# A minibinder interface with EF-hand domain family member D1

The target was EF-hand domain family member D1, a calcium-binding protein. Its site was mostly helical, with aromatic and aliphatic side chains interspersed with charged ones. The structures were computed, not measured, so every effect on binding is a prediction.

Target sequence: TGGLQYDAGRDGFIDLMELKLMMEKLGAPQTHLGLKSMIKEVDEDFDGKLSFREFLLIFHKAAAGELQEDSGLMALAKLSEIDVALEGVRGAKDFFEAKAQALSSASKFEAELKAEQDERKREEEERKLRQAAFKELKATFST

Starting minibinder, 86 residues: PSNEEIIERLEILLEGMDAVGDENASVPDLIYVVILLTKIVRPAGAEPRRIFREFVERMAGVRASPEENSRKLKEAIREIIEALRQ

Structure prediction before any mutation:
């Protein structure tokens, strides 16, 4: 479906660009170096991506006071200390609902394309059958 | 914020998650939800915060698909709502 072609998080990881965009959306923009540092602290020797589990370790370490004070991970942990107003939650709901609509529209478009392709195949098959029947009929008259 | 206000925020978040559906959950979406939950639950009493903290610890200890994580996250949110109603 259409959602399969758009969703960068479908591989079970969040990459640097996705994390950057998320942090900007949350009002805590980070530099590229800061984001790389955040990922590196949790996932040594990895390709700069975070799984959901690895991200949760960030909060676990922050709660235990294990993060370095000036790390990007501490900035992420401090984000949790700010209360969110009702309007902020409604904005998040609107974001998710817009995503759901986009996924539905893309899936609907792909279904329509497939239906058109199937109809063309059916029409071509009917045309071939009709042509074969005509050729058979023509052959009987030619003899 | 009162317990009722916190519940309203949690229910609004659940509505968004339900609109996307567990099968369409992505890692960035789940991370966004976790951060929002942290902010929503912070002013709540000790029991809602404990439920969320224990959920995070459990999920950090296992590997699961985004779909499974979405389902479990919604379950935790519902547990938090129930605790707030007590």
């Amino acid at each position: 479906t259409g959602g399969l072609q758009y969703d960068a998080g479908r591989d079970g990881f969040i990459d640097l660009m996705e994390l950057k965009l998320m942090m900007e959306k949350l009002g805590a923009p980070q530099t590229h170096l800061g984001l790389k540092s955040m990922i590196k602290e949790v996932d040594e020797d990895f390709d700069g991506k975070l799984s959901f589990r690895e991200f949760l370790l960030i909060f676990h370490k922050a709660a235990a006071g294990e993060l370095q004070e000036d790390s990007g991970l501490m900035a992420l942990a401090k984000l949790s200390e700010i209360d969110v107003a009702l309007e902020g939650v409604r904005g998040a709901k609107d974001f998710f609902e817009a995503k759901a609509q986009a996924l539905s529209s893309a899936s609907k478009f792909e279904a329509e394309l497939k239906a058109e392709q199937d109809e063309r195949k059916r029409e071509e098959e009917e045309r071939k059958l009709r042509q074969a029947a005509f050729k058979e009929l023509k052959a009987t008259f030619s003899t | 914020p009162s317990n009722e206000e916190i519940i309203e925020r949690l229910e609004i978040l659940l509505e968004g998650m339900d609109a996307v559906g567990d099968e369409n959950a992505s890692v960035p979406d789940l991370i966004y939800v976790v951060i929002l939950l942290t902010k929503i639950v912070r002013p709540a009493g000790a029991e809602p915060r404990r439920i969320f903290r224990e959920f995070v610890e459990r999920m950090a200890g296992v590997r699961a698909s985004p779909e499974e994580n979405s389902r479990k996250l919604k379950e935790a949110i519902r547990e938090i709502i129930e605790a707030l109603r007590q």

The binder's second helix lay along target Ile14, Met22, Leu26, Phe52 and Phe55. Its first helix faced target Val84, Leu86, Val89 and Lys93, and both helices reached target Phe96. The third helix met target Arg53, Leu56, Leu57 and His60. All mutations were in the binder, and each variant was made from and compared with the best design so far, the incumbent.

## The second helix and its neighbors

Ser26 to Asn with Asp29 to Trp gave a predicted loss. Ser26, in the loop before the second helix, had hydrogen-bonded to target Lys99, while Asp29 had formed a salt bridge with that lysine and rested against target Phe96. The variant could not be placed reliably, but removing the lysine's charge partner was a plausible cost.

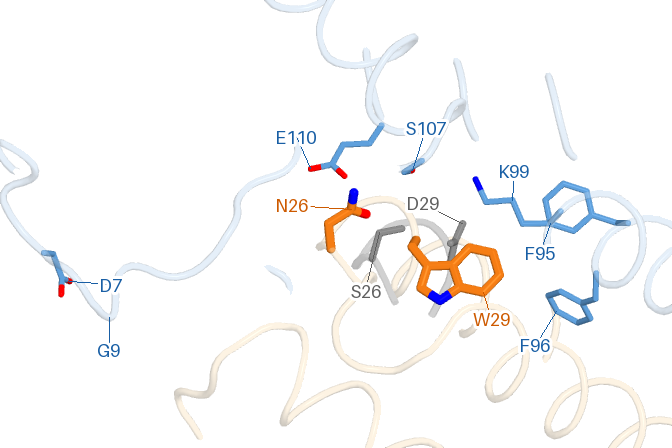
Ser26 to Asn and Asp29 to Trp near target Phe96 and Lys99, with old side chains gray, new ones orange and target residues blue. These views use one predicted model apiece and draw its polar contacts as dashes; only those that persist from model to model count as bonds in the text.

Computed binding went down with Asp29 to Ser and Thr38 to Asp. The pair removed the acid beside target Lys99 and added one farther along the second helix, where threonine had touched target Ser80. Either change could have been responsible, and the new contacts were uncertain.

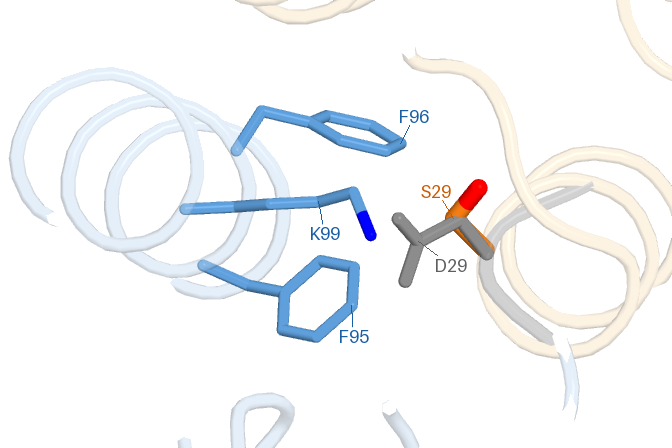
Asp29 to Ser beside target Phe95, Phe96 and Lys99.

Ile40 to Asp, alone, was predicted to destabilize the complex. This second-helix isoleucine had nestled against target Val84 and Val89. No dependable pose emerged, but a carboxylate would probably be costly to strip of water beside two valines.

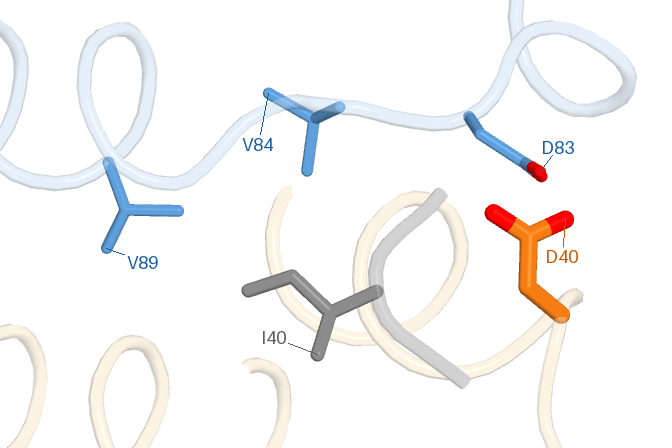
Ile40 to Asp, overlaid on the incumbent's pose, near target Asp83, Val84 and Val89.

With Leu13 to Arg, Pro28 to Glu and Glu57 to Gln, predicted affinity fell. Leu13 had grazed target Val89 and Phe96, Pro28 had met target Gly9, Ile14 and Glu18, and Glu57 had leaned on target His60. The new arrangement was unresolved, so repulsion between binder Glu28 and target Glu18 remained only one possible cause.

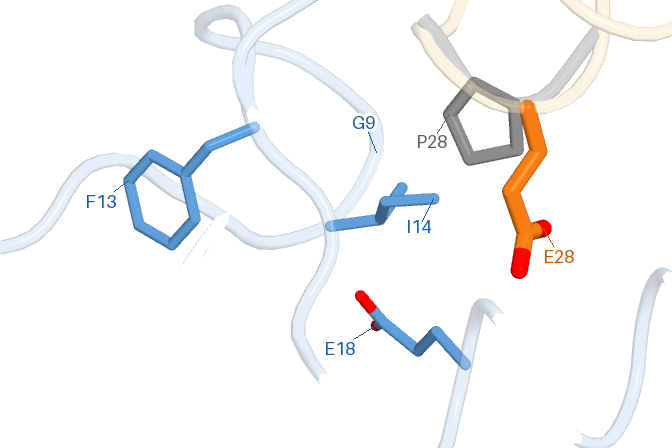
Pro28 to Glu near target Gly9, Ile14 and Glu18.

The predicted effect of Asp29 to Leu, Arg42 to Lys and Ala60 to Glu was negative. Besides removing the salt bridge to target Lys99, this variant altered Arg42, which had hydrogen-bonded to the backbone of target Glu81, and Ala60, which had sat against target Leu57. With three changes and no trustworthy pose, the cause stayed open.

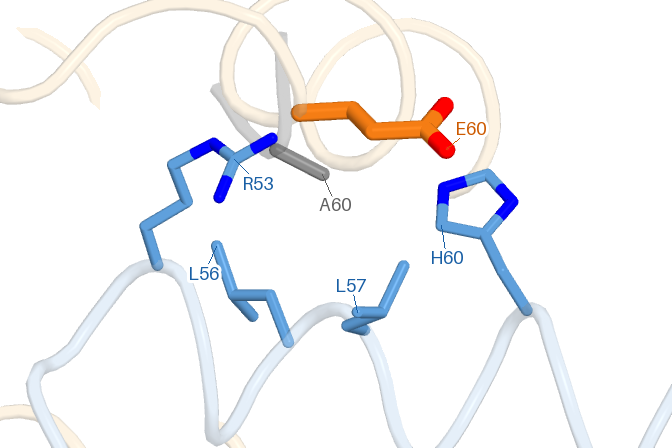
Ala60 to Glu among target Arg53, Leu56, Leu57 and His60.

Leu13 to Lys with Glu57 to Asp produced a large predicted loss. The original contacts, a light touch on target Val89 and Phe96 and packing against target His60, did not explain so steep a drop, and the new ones could not be established. A charge at position 13 may have disturbed the packing of the binder's own first helix.

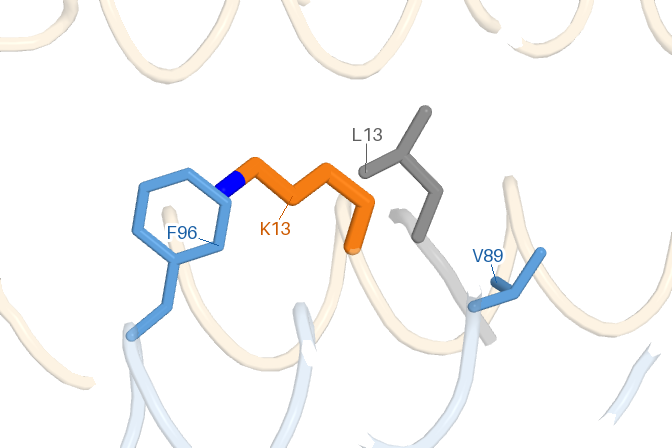
Leu13 to Lys, overlaid on the incumbent's pose, near target Val89 and Phe96.

Val27 to Phe and Ile40 to Glu together lowered computed binding. Val27 had fitted among target Gly12, Phe13, Ile14 and Phe52, where a ring might be too bulky, and position 40 again carried an acid where isoleucine had met the target's valines. Both readings were tentative, since the variant's placement was unclear. The starting design remained the incumbent.

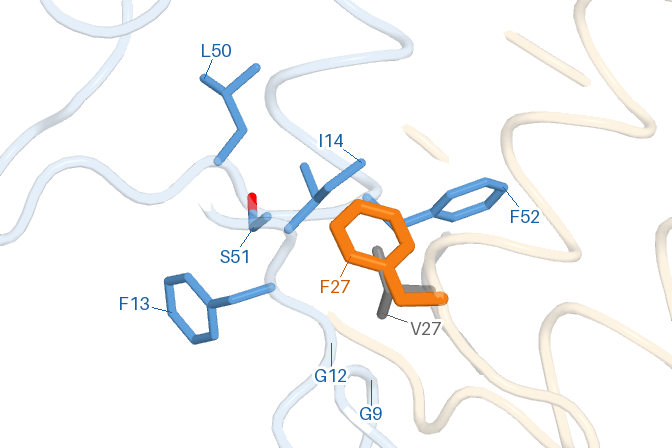
Val27 to Phe among target Gly12, Phe13, Ile14 and Phe52.

## Around the target's Val84 loop

Ser26 to Thr, Lys39 to Arg and Arg63 to Glu gave a predicted gain, and all three were carried forward. Lys39 had lain against target Leu79, Ser80 and Val84. Arginine hydrogen-bonded to the backbones of target Leu26 and Leu79 while touching target Ser80, Ile82 and Val84, a bridging role that suits its several hydrogen-bond donors.

Binder Thr26 kept the bond to target Lys99. Glu63, in a loop, only brushed target Arg53 but may have relieved repulsion between two arginines. Binder Ile35 lost contact with target Phe59. The new backbone bonds were an attractive explanation, though no variant isolated them.

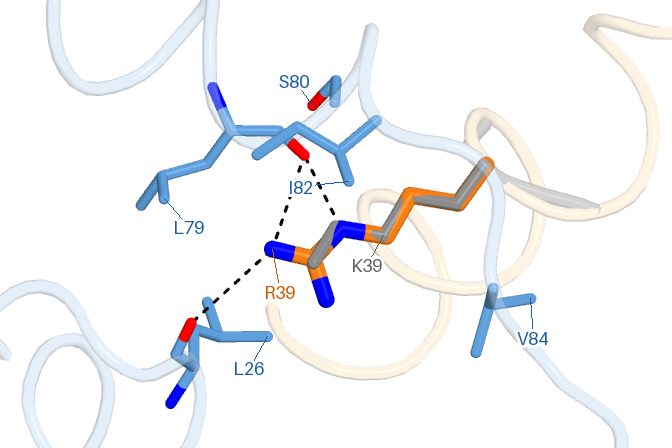
Lys39 to Arg near target Leu26, Leu79, Ser80, Ile82 and Val84.

Predicted affinity rose with Arg9 to Tyr, Ile12 to Leu and Val20 to Leu, and this first-helix variant became the incumbent. Tyr9 gave up arginine's hydrogen bond to the backbone of target Val84 and lay across target Val84, Leu86 and Val89. Leu12 retained target Val89 and Lys93 but not Arg90, while Leu20 reached target Lys99 as well as Phe96.

Better nonpolar coverage may have outweighed what was lost, which also included binder Glu8's contact with target Leu86 and binder Thr26's bond to target Lys99.

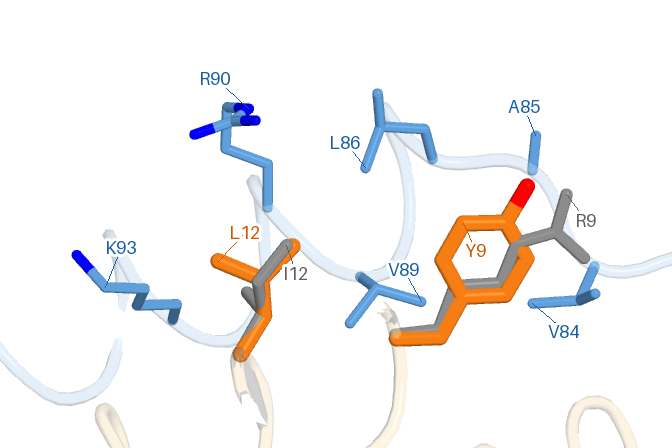
Arg9 to Tyr and Ile12 to Leu facing target Val84, Leu86, Val89 and Lys93.

Tyr9 to Leu, Gly16 to Lys and Thr26 to Val sent computed binding sharply down. The ring over target Val84, Leu86 and Val89 was gone, and a long cation replaced a glycine that had just reached target Lys93 and Phe96. Position 26 also lost its hydroxyl near target Lys99. Any of these could have mattered, and the complex had no reliable geometry.

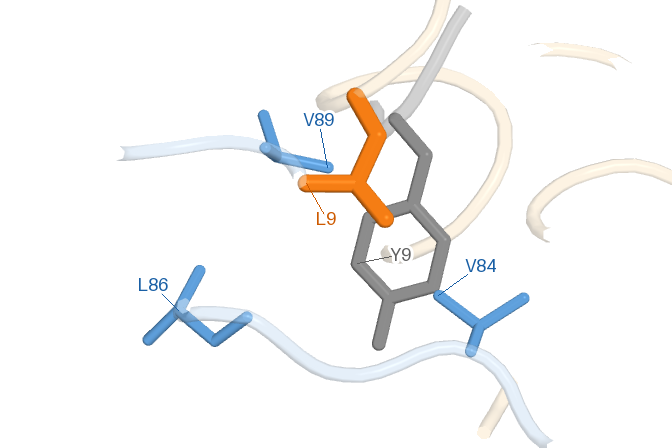
Tyr9 to Leu beside target Val84, Leu86 and Val89.

## Polar contacts at target Lys99, Ser80 and Lys93

Asp29 to Lys, by itself, was predicted to destabilize the complex greatly. The lysine still touched target Phe96 and Lys99, but the salt bridge gave way to two neighboring positive charges. Contacts of binder Thr38 with target Phe59 and binder Ala60 with target Leu57 also disappeared. Charge pairing appeared important here, consistent with every earlier replacement of Asp29.

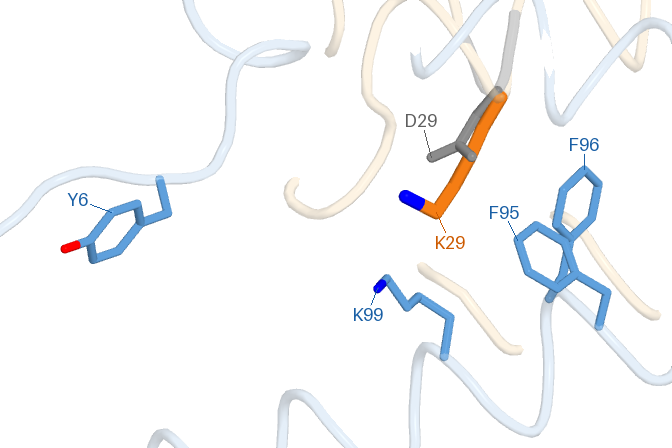
Asp29 to Lys beside target Phe95, Phe96 and Lys99.

Thr38 to Ser had a positive predicted effect and was kept. Threonine had touched target Phe59 and Ser80, whereas serine retained only Phe59, with which binder Val34 lost contact. These losses did not explain the gain. Dropping the methyl group may have eased a tight fit while preserving the hydroxyl.

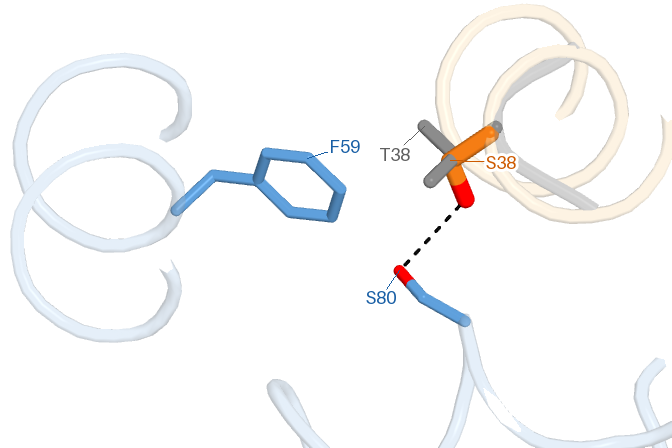
Thr38 to Ser near target Phe59 and Ser80.

Glu15 to Lys left predicted affinity about the same, so the incumbent stood. This first-helix position went from a salt bridge with target Lys93 to a like-charge pairing, though the side chains still touched. Binder Val56 gained contact with target His60, and binder Glu63 lost contact with target Arg53. Unlike the bridge at position 29, this one seemed dispensable, perhaps because water screened it.

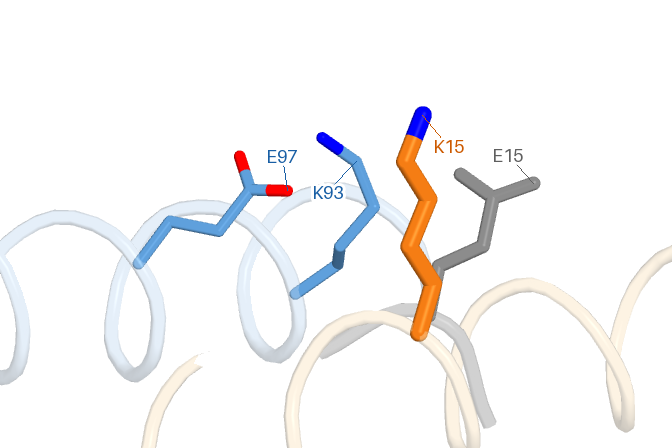
Glu15 to Lys near target Lys93 and Glu97.

## The target's nonpolar patches and their edges

Glu8 to Asp, Pro28 to Ala and Ala60 to Ile were roughly neutral for computed binding and were not adopted. Position 8 lost its salt bridge with target Arg90, and position 28 kept target Ile14 but not Glu18. On the third helix, Ile60 preserved the backbone hydrogen bond to target Arg53 and the packing against target Leu56 and Leu57, and added target His60. The effects may have been small or may have cancelled.

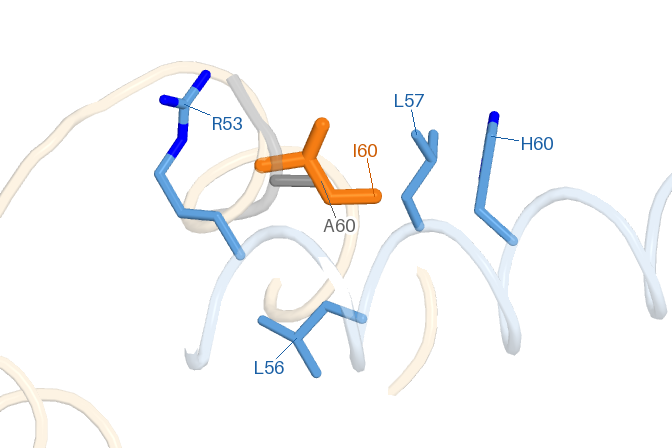
Ala60 to Ile among target Arg53, Leu56, Leu57 and His60.

Tyr32 to Ala, Val56 to Ile and Glu63 to Asp brought a predicted loss. From the second helix, Tyr32 had spanned target Met22, Lys25, Leu26, Ala92, Phe95 and Phe96, while alanine made no lasting contact. Ile56 still met target Leu56, and binder Val34 regained target Phe59. Asp63 touched target Arg53 without the salt bridge that Glu63 made in this incumbent. The missing ring was the likeliest cause, although it was not tested alone.

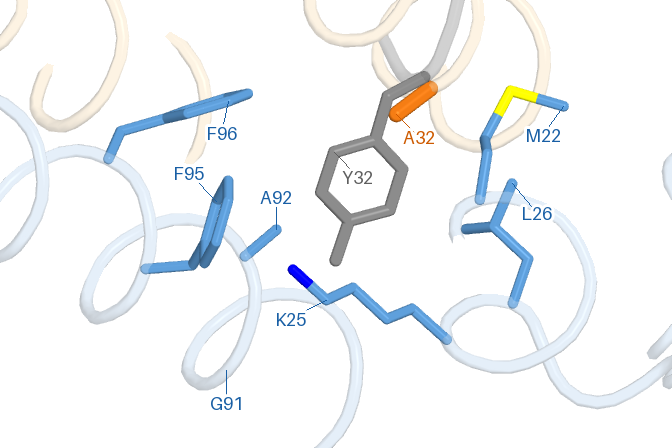
Tyr32 to Ala among target Met22, Lys25, Leu26, Phe95 and Phe96.

Computed binding went up with Glu23 to Leu and Val33 to Ala, and both entered the incumbent. Loop position 23 had no consistent target contact before or after, and Ala33 only skimmed target Phe96, against which valine had packed. Binder Met17 now reached that ring, suggesting that the smaller side chain allowed repacking, though neither mutation could be credited separately. Binder Ile40 and Glu63 lost contact with target Val84 and Arg53, respectively.

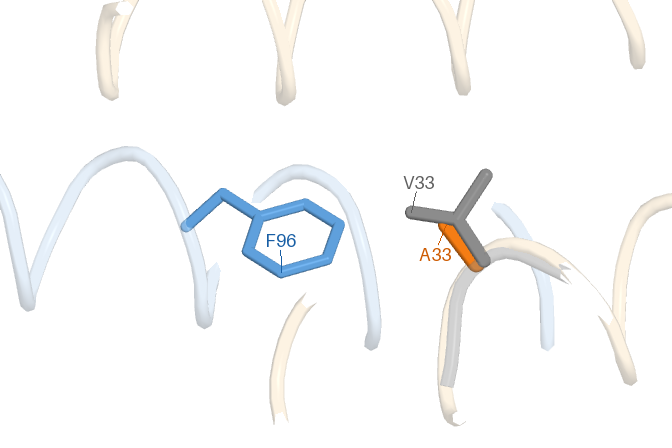
Val33 to Ala beside target Phe96.

With Tyr9 to Asn alone, predicted affinity fell steeply. Tyrosine had covered target Val84, Leu86 and Val89, but asparagine reached only Val89. Binder Glu63 regained contact with target Arg53. The short polar side chain probably left too much of the nonpolar patch uncovered.

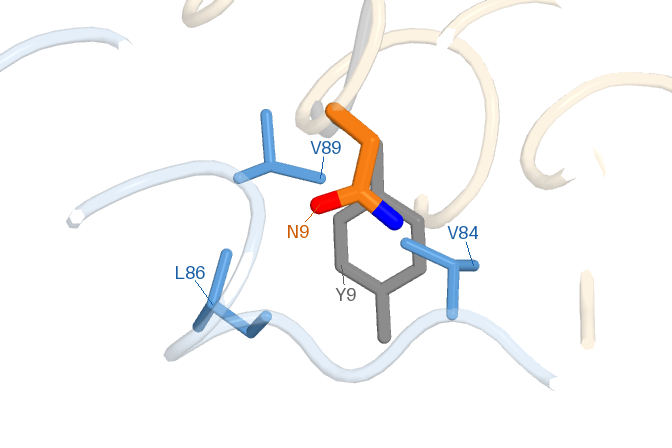
Tyr9 to Asn facing target Val84, Leu86 and Val89.

## The whole interface

The best design was the incumbent formed by adding Glu23 to Leu and Val33 to Ala, and it showed a large predicted gain over the start. It also carried Tyr9, Leu12, Leu20, Thr26, Ser38, Arg39 and Glu63.

Final sequence: PSNEEIIEYLELLLEGMDALGDLNATVPDLIYAVILLSRIVRPAGAEPRRIFREFVERMAGVEASPEENSRKLKEAIREIIEALRQ

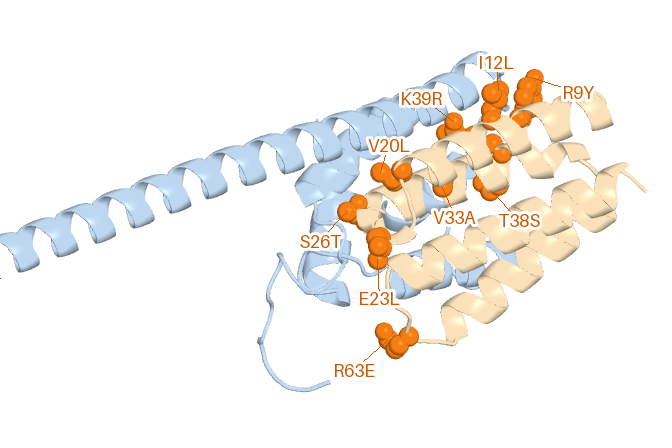
The final complex, with the target pale blue, the binder pale orange and side chains that differ from the start as orange spheres.

The predictions most clearly favored an acid at binder position 29 opposite target Lys99, a broad side chain such as tyrosine at 9 over target Val84, Leu86 and Val89, a nonpolar residue at 40, and serine over threonine at 38. Single mutations supported each of these. In the final model, Ser38 also hydrogen-bonded to target Ser80.

Combined mutations suggested, less firmly, an aromatic ring at binder position 32, arginine at 39 to bond with the target backbone, leucines at 12 and 20, and a small residue at 33. Binder Val27, Leu30, Ile31, Val34 and Ile35 formed the central nonpolar face, although only Val27 was ever varied.

The predictions tolerated a charge reversal at binder position 15. They argued against a positive charge at 29, an acid at 40 and a short polar residue at 9, and more tentatively against a cation at 13 or removing the ring at 32.